# Nanobody variants against a carrier domain-containing protein

The target was a carrier domain-containing protein, and the binder a 119-residue nanobody. All structures and changes in binding described here were predicted by computation, not measured.

Target sequence: MNETTDVLSLSSQVKDLVLRSLDDSSKVSIGADEELTNHGLDSIKAVSLILELEEVFDIQFADEELLTEHFSTINKIVHQLQNKLAD

Starting design: QVQLQESGGGLVQAGGSLRLSCAASGFTGPPRFTGWYRQAPGKEREFVAWILSGGRTIYADSVKGRFTISRDNAKNTVYLQMNSLKPEDTAVYYCARLDRPGGDDYVYWGQGTQVTVSS

Backbone model:
């Protein structure tokens, strides 16, 4: 049974979304603290990922939260999601 | 046939203003986002501004407070109002649009319009 609100479930969902956003379909594992720009996440892909996170998790990031450094690793993305979902 | 057509570039003195337009034709449905990138000679293309499907705007730090992105849905056109222009703003400005037909992202680019800011 999937636990959609715990950290492990969020990390798994974020990893899946990140992998779909990248061009390298052979990539099946990215370390949770690895810089996503090293795996091909350019600025267009980053904004697309942010929009997908909002759709999947039914949230909306504020303009000041839309900083590239906040979404540069899987763990940082999970942290942003935890903050929005705690409301 | 889908097309993005930029216009409004030109030569302007430092401190001046220009308004760029990006007219979209042939697309079905609204974009996920539309925006502007720029490329100066010898440099990589850099992000300038995006307007998202919900109307939110995102700006590069170097242009915040000087540039404003907006859209007119009736004309299928996105605008970039550029005020307080500096020589450092000299670049070819490209319109970019992201659609997600069928669940996959597709990025479309215009041909670019030259902006030259003289001191």
């Amino acid at each position: 049974m999937n636990e959609t609100t715990d950290v492990l479930s969020l990390s798994s969902q974020v990893k899946d979304l990140v992998l779909r956003s990248l061009d390298d379909s052979s990539k099946v594992s990215i370390g949770a603290d690895e810089e996503l720009t090293n795996h091909g996440l350019d600025s267009i892909k980053a904004v697309s990922l942010i929009l997908e996170l909002e759709e999947v998790f039914d949230i909306q990031f504020a303009d000041e939260e839309l900083l590239t450094e906040h979404f540069s690793t899987i763990n940082k993305i999970v942290h942003q999601l935890q903050n929005k979902l705690a409301d | 046939q889908v097309q993005l057509q930029e216009s409004g570039g030109g030569l302007v003195q430092a401190g001046g203003s220009l308004r760029l337009s990006c007219a979209a034709s042939g697309f079905t449905g609204p974009p996920r986002f539309t925006g502007w990138y720029r490329q100066a000679p010898g440099k990589e293309r850099e992000f300038v501004a995006w307007i998202l499907s919900g109307g939110r705007t995102i700006y590069a730090d170097s242009v915040k407070g000087r540039f404003t992105i907006s859209r007119d849905n009736a004309k299928n056109t996105v605008y970039l109002q550029m005020n307080s222009l500096k020589p450092e703003d000299t670049a070819v400005y490209y319109c970019a649009r992201l659609d997600r037909p069928g669940g996959d992202d597709y990025v479309y680019w215009g041909q670019g319009t030259q902006v030259t800011v003289s001191s």

Numbering runs sequentially along each chain rather than by an antibody scheme, and residues belong to the binder unless labelled as the target's.

The starting design covered a largely helical, hydrophobic patch. F33, Y37, V107 and W109 gathered around target I44, F33 and W50 met target V47, R32 lay against target L51, and I58 against target L66. R32, R56 and R100 formed salt bridges with target E55, E54 and E52, respectively. Hydrogen bonds joined Y37 to target S43, D105 to target S48, and R56 to the backbone of target F61.

## 1. G55D

G55D in CDR2 ranked better than the start and became the current lead. Neither glycine nor aspartate held a steady target contact, but the T57 backbone gained a hydrogen bond to target D63. Replacing a flexible glycine may have settled the loop.

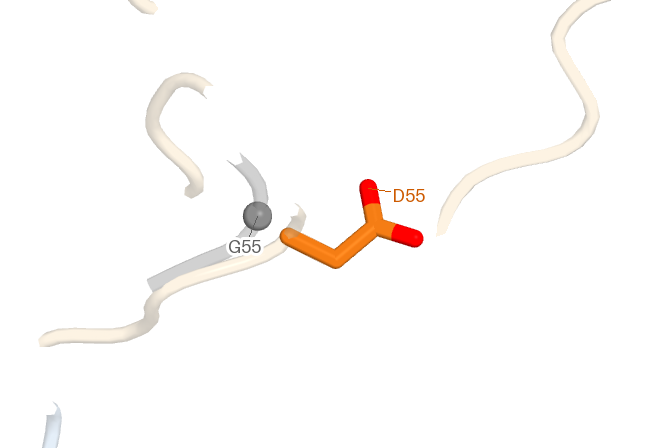
G55D, with the old binder overlaid on the new pose, the old side chain gray and the new orange; target residues, otherwise blue, are too distant to appear. Dashes in these pictures mark polar contacts in a single prediction; the text counts only contacts that most of the models share.

## 2. W50S, R56Y, T57A

Together, W50S, R56Y and T57A were predicted to destabilize the complex greatly. No reliable pose emerged. In the current lead, these CDR2 residues covered target S43 and V47, paired with target E54, and hydrogen-bonded to target D63, respectively. Losing the large ring and the positive charge was plausibly costly.

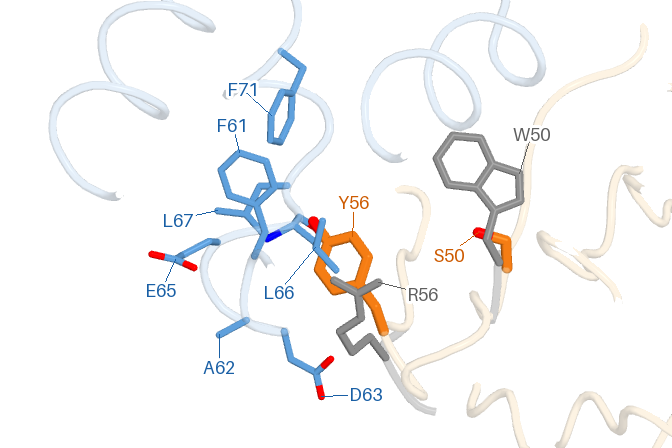
R56Y and W50S overlaid on the earlier pose, with target F61, D63, L66 and L67.

## 3. R56K, T57S, D105S

The mutant carrying R56K, T57S and D105S ranked far worse and could not be placed with confidence. Lysine kept the charge, but may not have matched arginine's ability to engage target E54 and the target F61 backbone at once. In CDR3, serine may have fallen short of target S48.

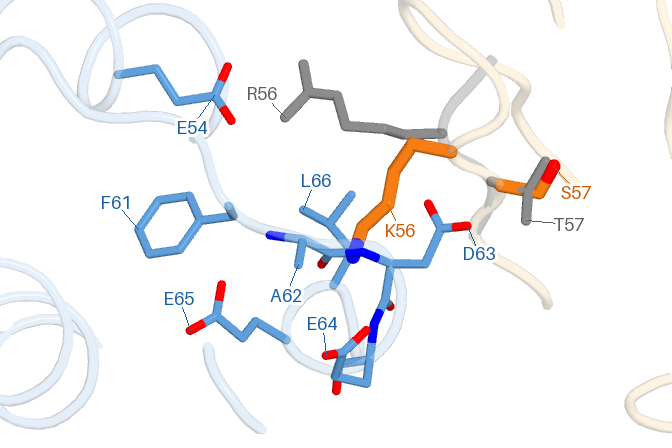
R56K and T57S superimposed on the earlier pose, near target E54, F61 and D63.

## 4. F33A, I58V

F33A with I58V was predicted to stabilize the complex, and both entered the current lead. In CDR1, alanine gave up the ring's packing against target I44 and V47, only grazing the latter. V58 still met target L66, while W50 lost contact with target S43. These contacts did not explain the gain.

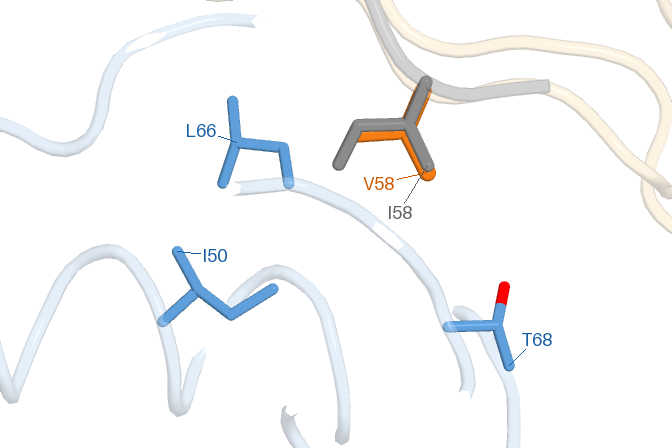
I58V beside target I50, L66 and T68.

## 5. R32E, W50Y, Y59R

Combining R32E, W50Y and Y59R gave a far worse ranking. Position 32 lost its salt bridge to target E55 and most of its contact with target L51. Y50 still covered target V47, R59 only brushed target L66 and T68, and Y37 gained a hydrogen bond to the target I44 backbone. The target's glutamates may have repelled E32, though that mutation was not isolated.

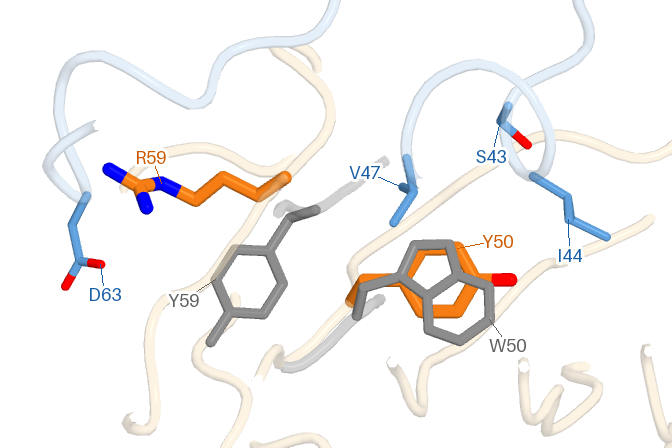
W50Y and Y59R with target S43, I44, V47 and D63.

## 6. V107M

V107M in CDR3 was predicted to destabilize the complex and was dropped. Both side chains rested against target I44. Methionine gained no new partner, so its extra length and flexibility may have been a burden where compact valine already fitted.

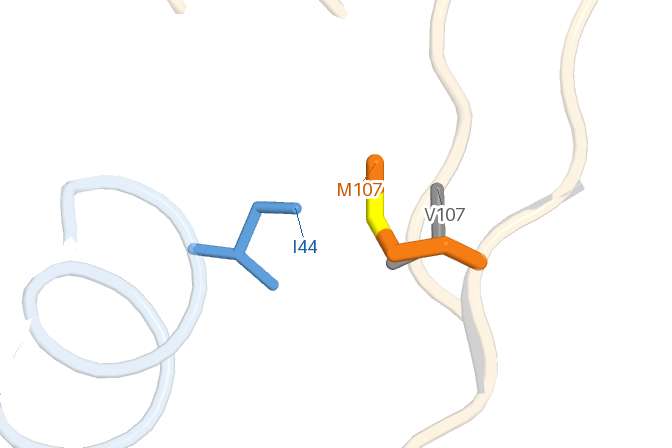
V107M next to target I44.

## 7. S53T, R56K, L98R

S53T, R56K and L98R together ranked far worse, with no dependable pose. S53 had hydrogen-bonded to target Q60, R56 had engaged target E54, Q60 and F61, and L98 had skimmed target V47, S48 and L51. Lysine at 56 was again a suspect, as was a new charge beside the hydrophobic patch.

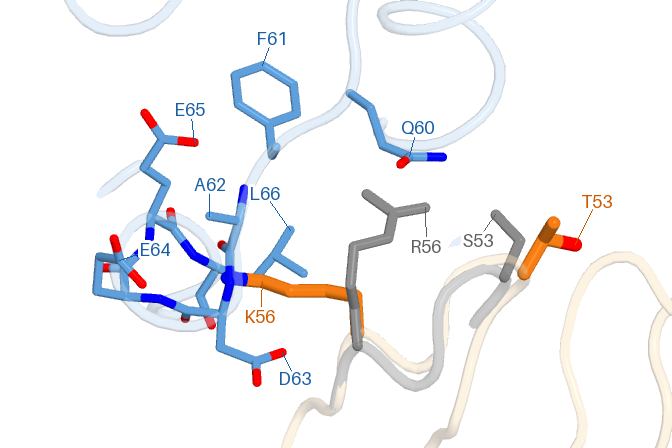
R56K and S53T laid over the earlier pose, with target Q60, F61, D63 and L66.

## 8. R32T, R100L

A large destabilization was predicted for R32T with R100L. Both new side chains lay against target L51, but the salt bridges from R32 to target E55 and from R100 to target E52 and E55 disappeared. Hydrophobic contact apparently could not replace positive charge along this acidic stretch of helix.

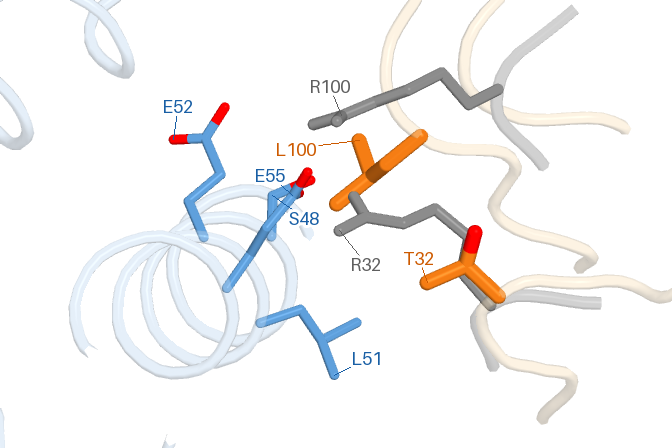
R32T and R100L facing target S48, L51, E52 and E55.

## 9. G29F, R32S, V58I

The G29F, R32S and V58I mutant ranked better and became the current lead. F29, like the glycine, had no steady target contact, and the restored I58 stayed against target L66. S32 lost the bridge to target E55 and only grazed target L51. Meanwhile, R100 gained a hydrogen bond to target S48 and packing against target S48 and L51. A smaller residue at 32 may have made room for it.

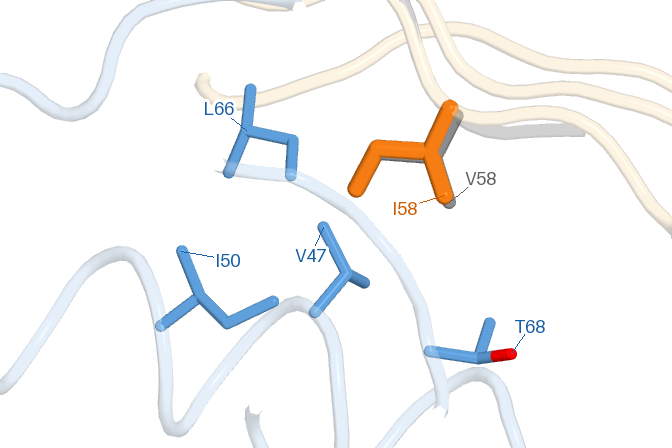
V58I among target V47, I50, L66 and T68.

## 10. R100V

On its own, R100V ranked worse than the current lead. Valine made only glancing contact with target S48 and L51, losing the hydrogen bond to the former and the salt bridges to target E52 and E55. Y37 also lost packing against target S43. Arginine's reach and charge probably both mattered here.

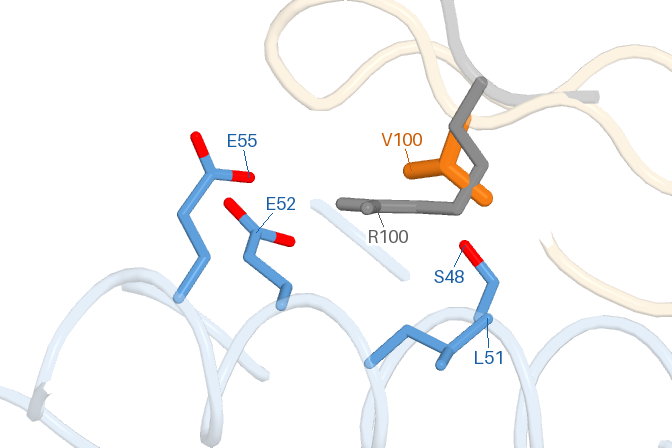
R100V with target S48, L51, E52 and E55.

## 11. R56T, L98Y, D105S

R56T, L98Y and D105S were predicted to destabilize the complex strongly. T56 kept the hydrogen bond to the target F61 backbone but lost the bridge to target E54. Y98 gained a hydrogen bond to target S48, while S105 and R100 lost theirs. Tyrosine may have displaced R100, and new contacts, including one with target L51, evidently did not compensate.

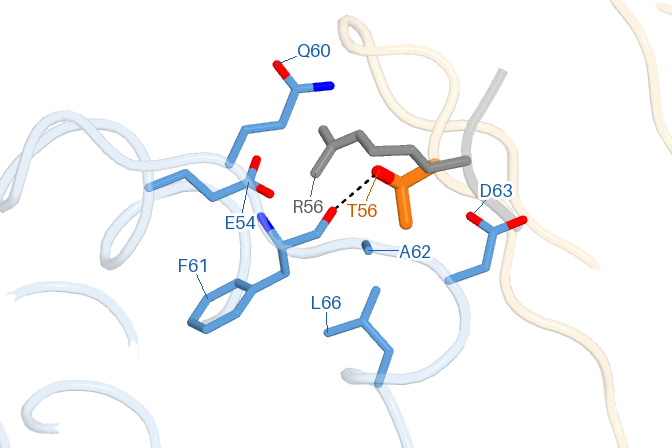
R56T near target E54, Q60, F61, D63 and L66.

## 12. S32M, L52K, R100G

With S32M, L52K and R100G, the design ranked far worse and its placement was uncertain. Glycine removed the side chain that had spanned target S48, L51, E52 and E55. Lysine introduced a charge where L52 had lightly touched the target's hydrophobic V47, L51 and L66. Either could have hurt, as could renewed bulk at 32.

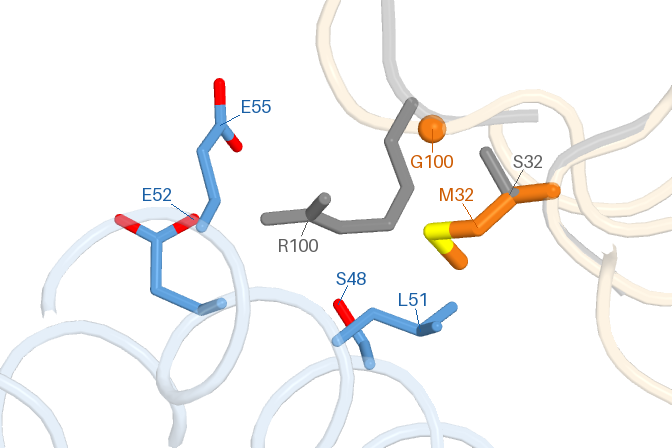
R100G and S32M overlaid on the earlier pose, beside target S48, L51, E52 and E55.

## 13. D105P, V107Y

The CDR3 pair D105P and V107Y ranked worse. Proline could not keep aspartate's hydrogen bond to target S48, while tyrosine remained against target I44. Although Y37 and R56 gained contacts, R100 lost its packing against target S48 and its bridge to target E52, suggesting a shifted loop.

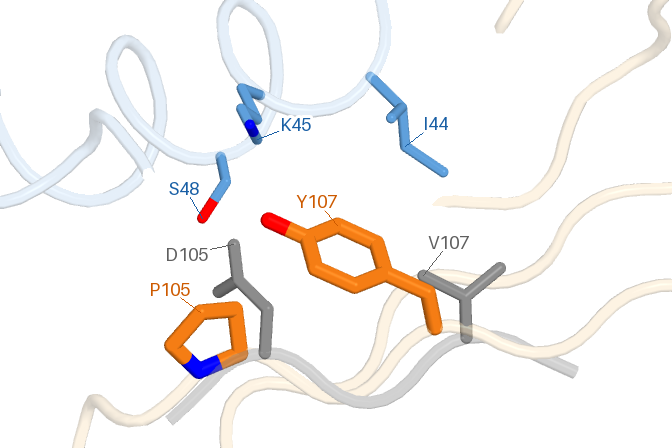
V107Y and D105P with target I44, K45 and S48.

## 14. V107Y

V107Y alone was also predicted to destabilize the complex. Contact with target I44 persisted and Y37 gained a hydrogen bond to that residue's backbone, but R100 again lost packing against target S48. Taken with V107M, this suggested that larger side chains fit poorly here.

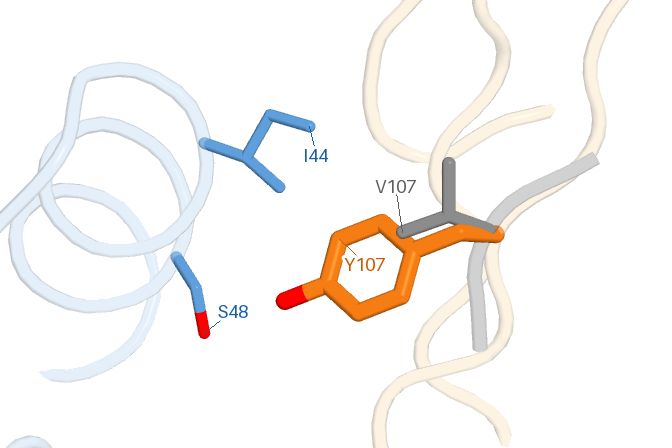
V107Y beside target I44 and S48.

## 15. D55N

D55N left the ranking essentially unchanged and was not adopted. Both residues only brushed target D63, and binder D61 came near the like-charged target E69. The earlier benefit of G55D therefore probably did not depend on negative charge.

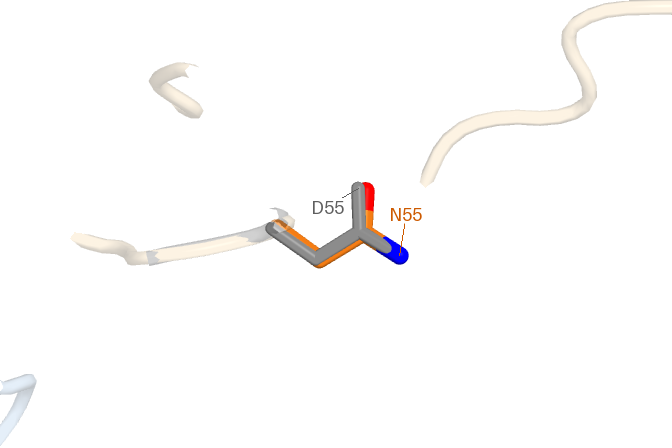
D55N, with no target residue near enough to be drawn.

## 16. L52I, D55Y, D105R

L52I, D55Y and D105R ranked about level with the current lead, which was retained. I52 sat more firmly against target L51, and Y55 remained peripheral. R105 traded the hydrogen bond to target S48 for one to the target S21 backbone and a salt bridge with target D23. However, it approached the positive target K45, and R100 lost its bridge to target E52. Gains and losses may have cancelled.

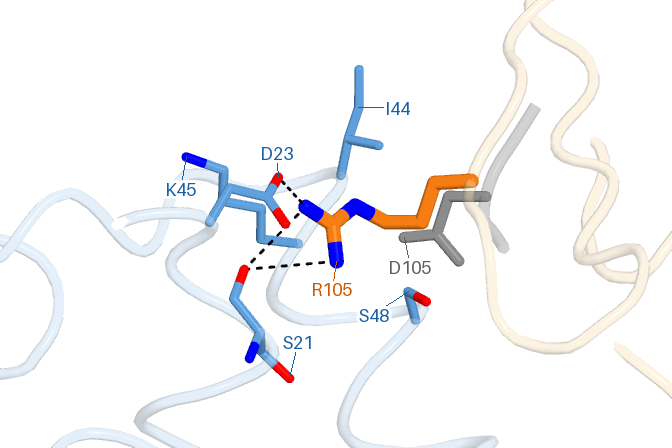
D105R among target S21, D23, I44, K45 and S48.

## 17. W50M, T57N, R100K

The W50M, T57N and R100K mutant ranked far worse. M50 still met target V47, and N57 kept the backbone hydrogen bond to target D63. K100 held on to target S48 and L51 but formed no bridge to target E52 or E55. Arginine's broad guanidinium group may be needed to reach those partners, although losing the tryptophan could also have contributed.

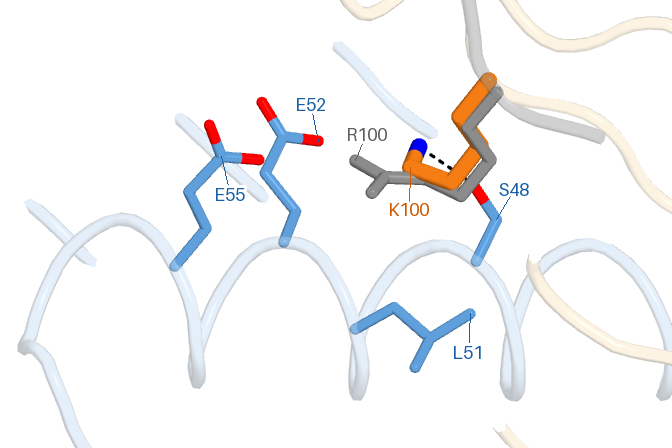
R100K facing target S48, L51, E52 and E55.

## The best design and what the target favors

Mutant 9 was the best overall, ranking far better than the start with a confidently predicted interface. Its net mutations were G29F, R32S, F33A and G55D.

Final design: QVQLQESGGGLVQAGGSLRLSCAASGFTFPPSATGWYRQAPGKEREFVAWILSGDRTIYADSVKGRFTISRDNAKNTVYLQMNSLKPEDTAVYYCARLDRPGGDDYVYWGQGTQVTVSS

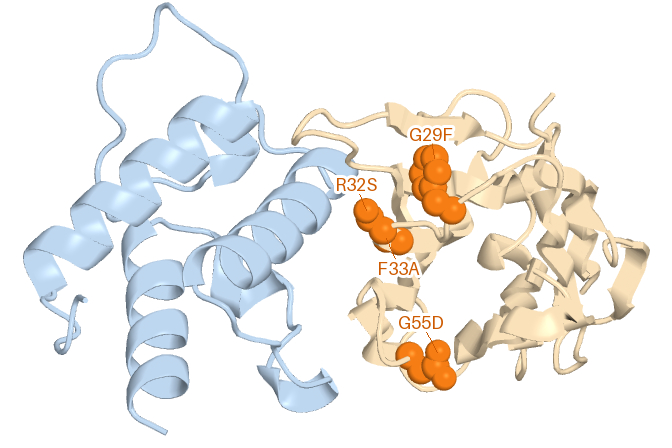
The final complex, with the target pale blue, the binder pale orange and side chains that differ from the start as orange spheres.

The predictions favored hydrophobic cover flanked by arginines. V107 and W109 covered target I44, W50 met target V47, and I58 met target L66, as valine also could. Framework Y37 and F47 lay against target S43, while L98 and D105 met target S48. R100 paired with target E52 and E55, and R56 tied target E54 to the target F61 backbone, beside the T57 backbone bond to target D63.

Single mutations supported arginine at 100, compact valine at 107, and aspartate or asparagine over glycine at 55. Every mutant that altered W50 or R56 ranked far worse, but all carried other mutations. Small residues at 32 and 33 were likewise favored only in combinations. On this evidence, the predictions favor avoiding bulk at 107, negative charge at 32, new charges at 52 or 98, and any replacement of R56 or R100, even by lysine.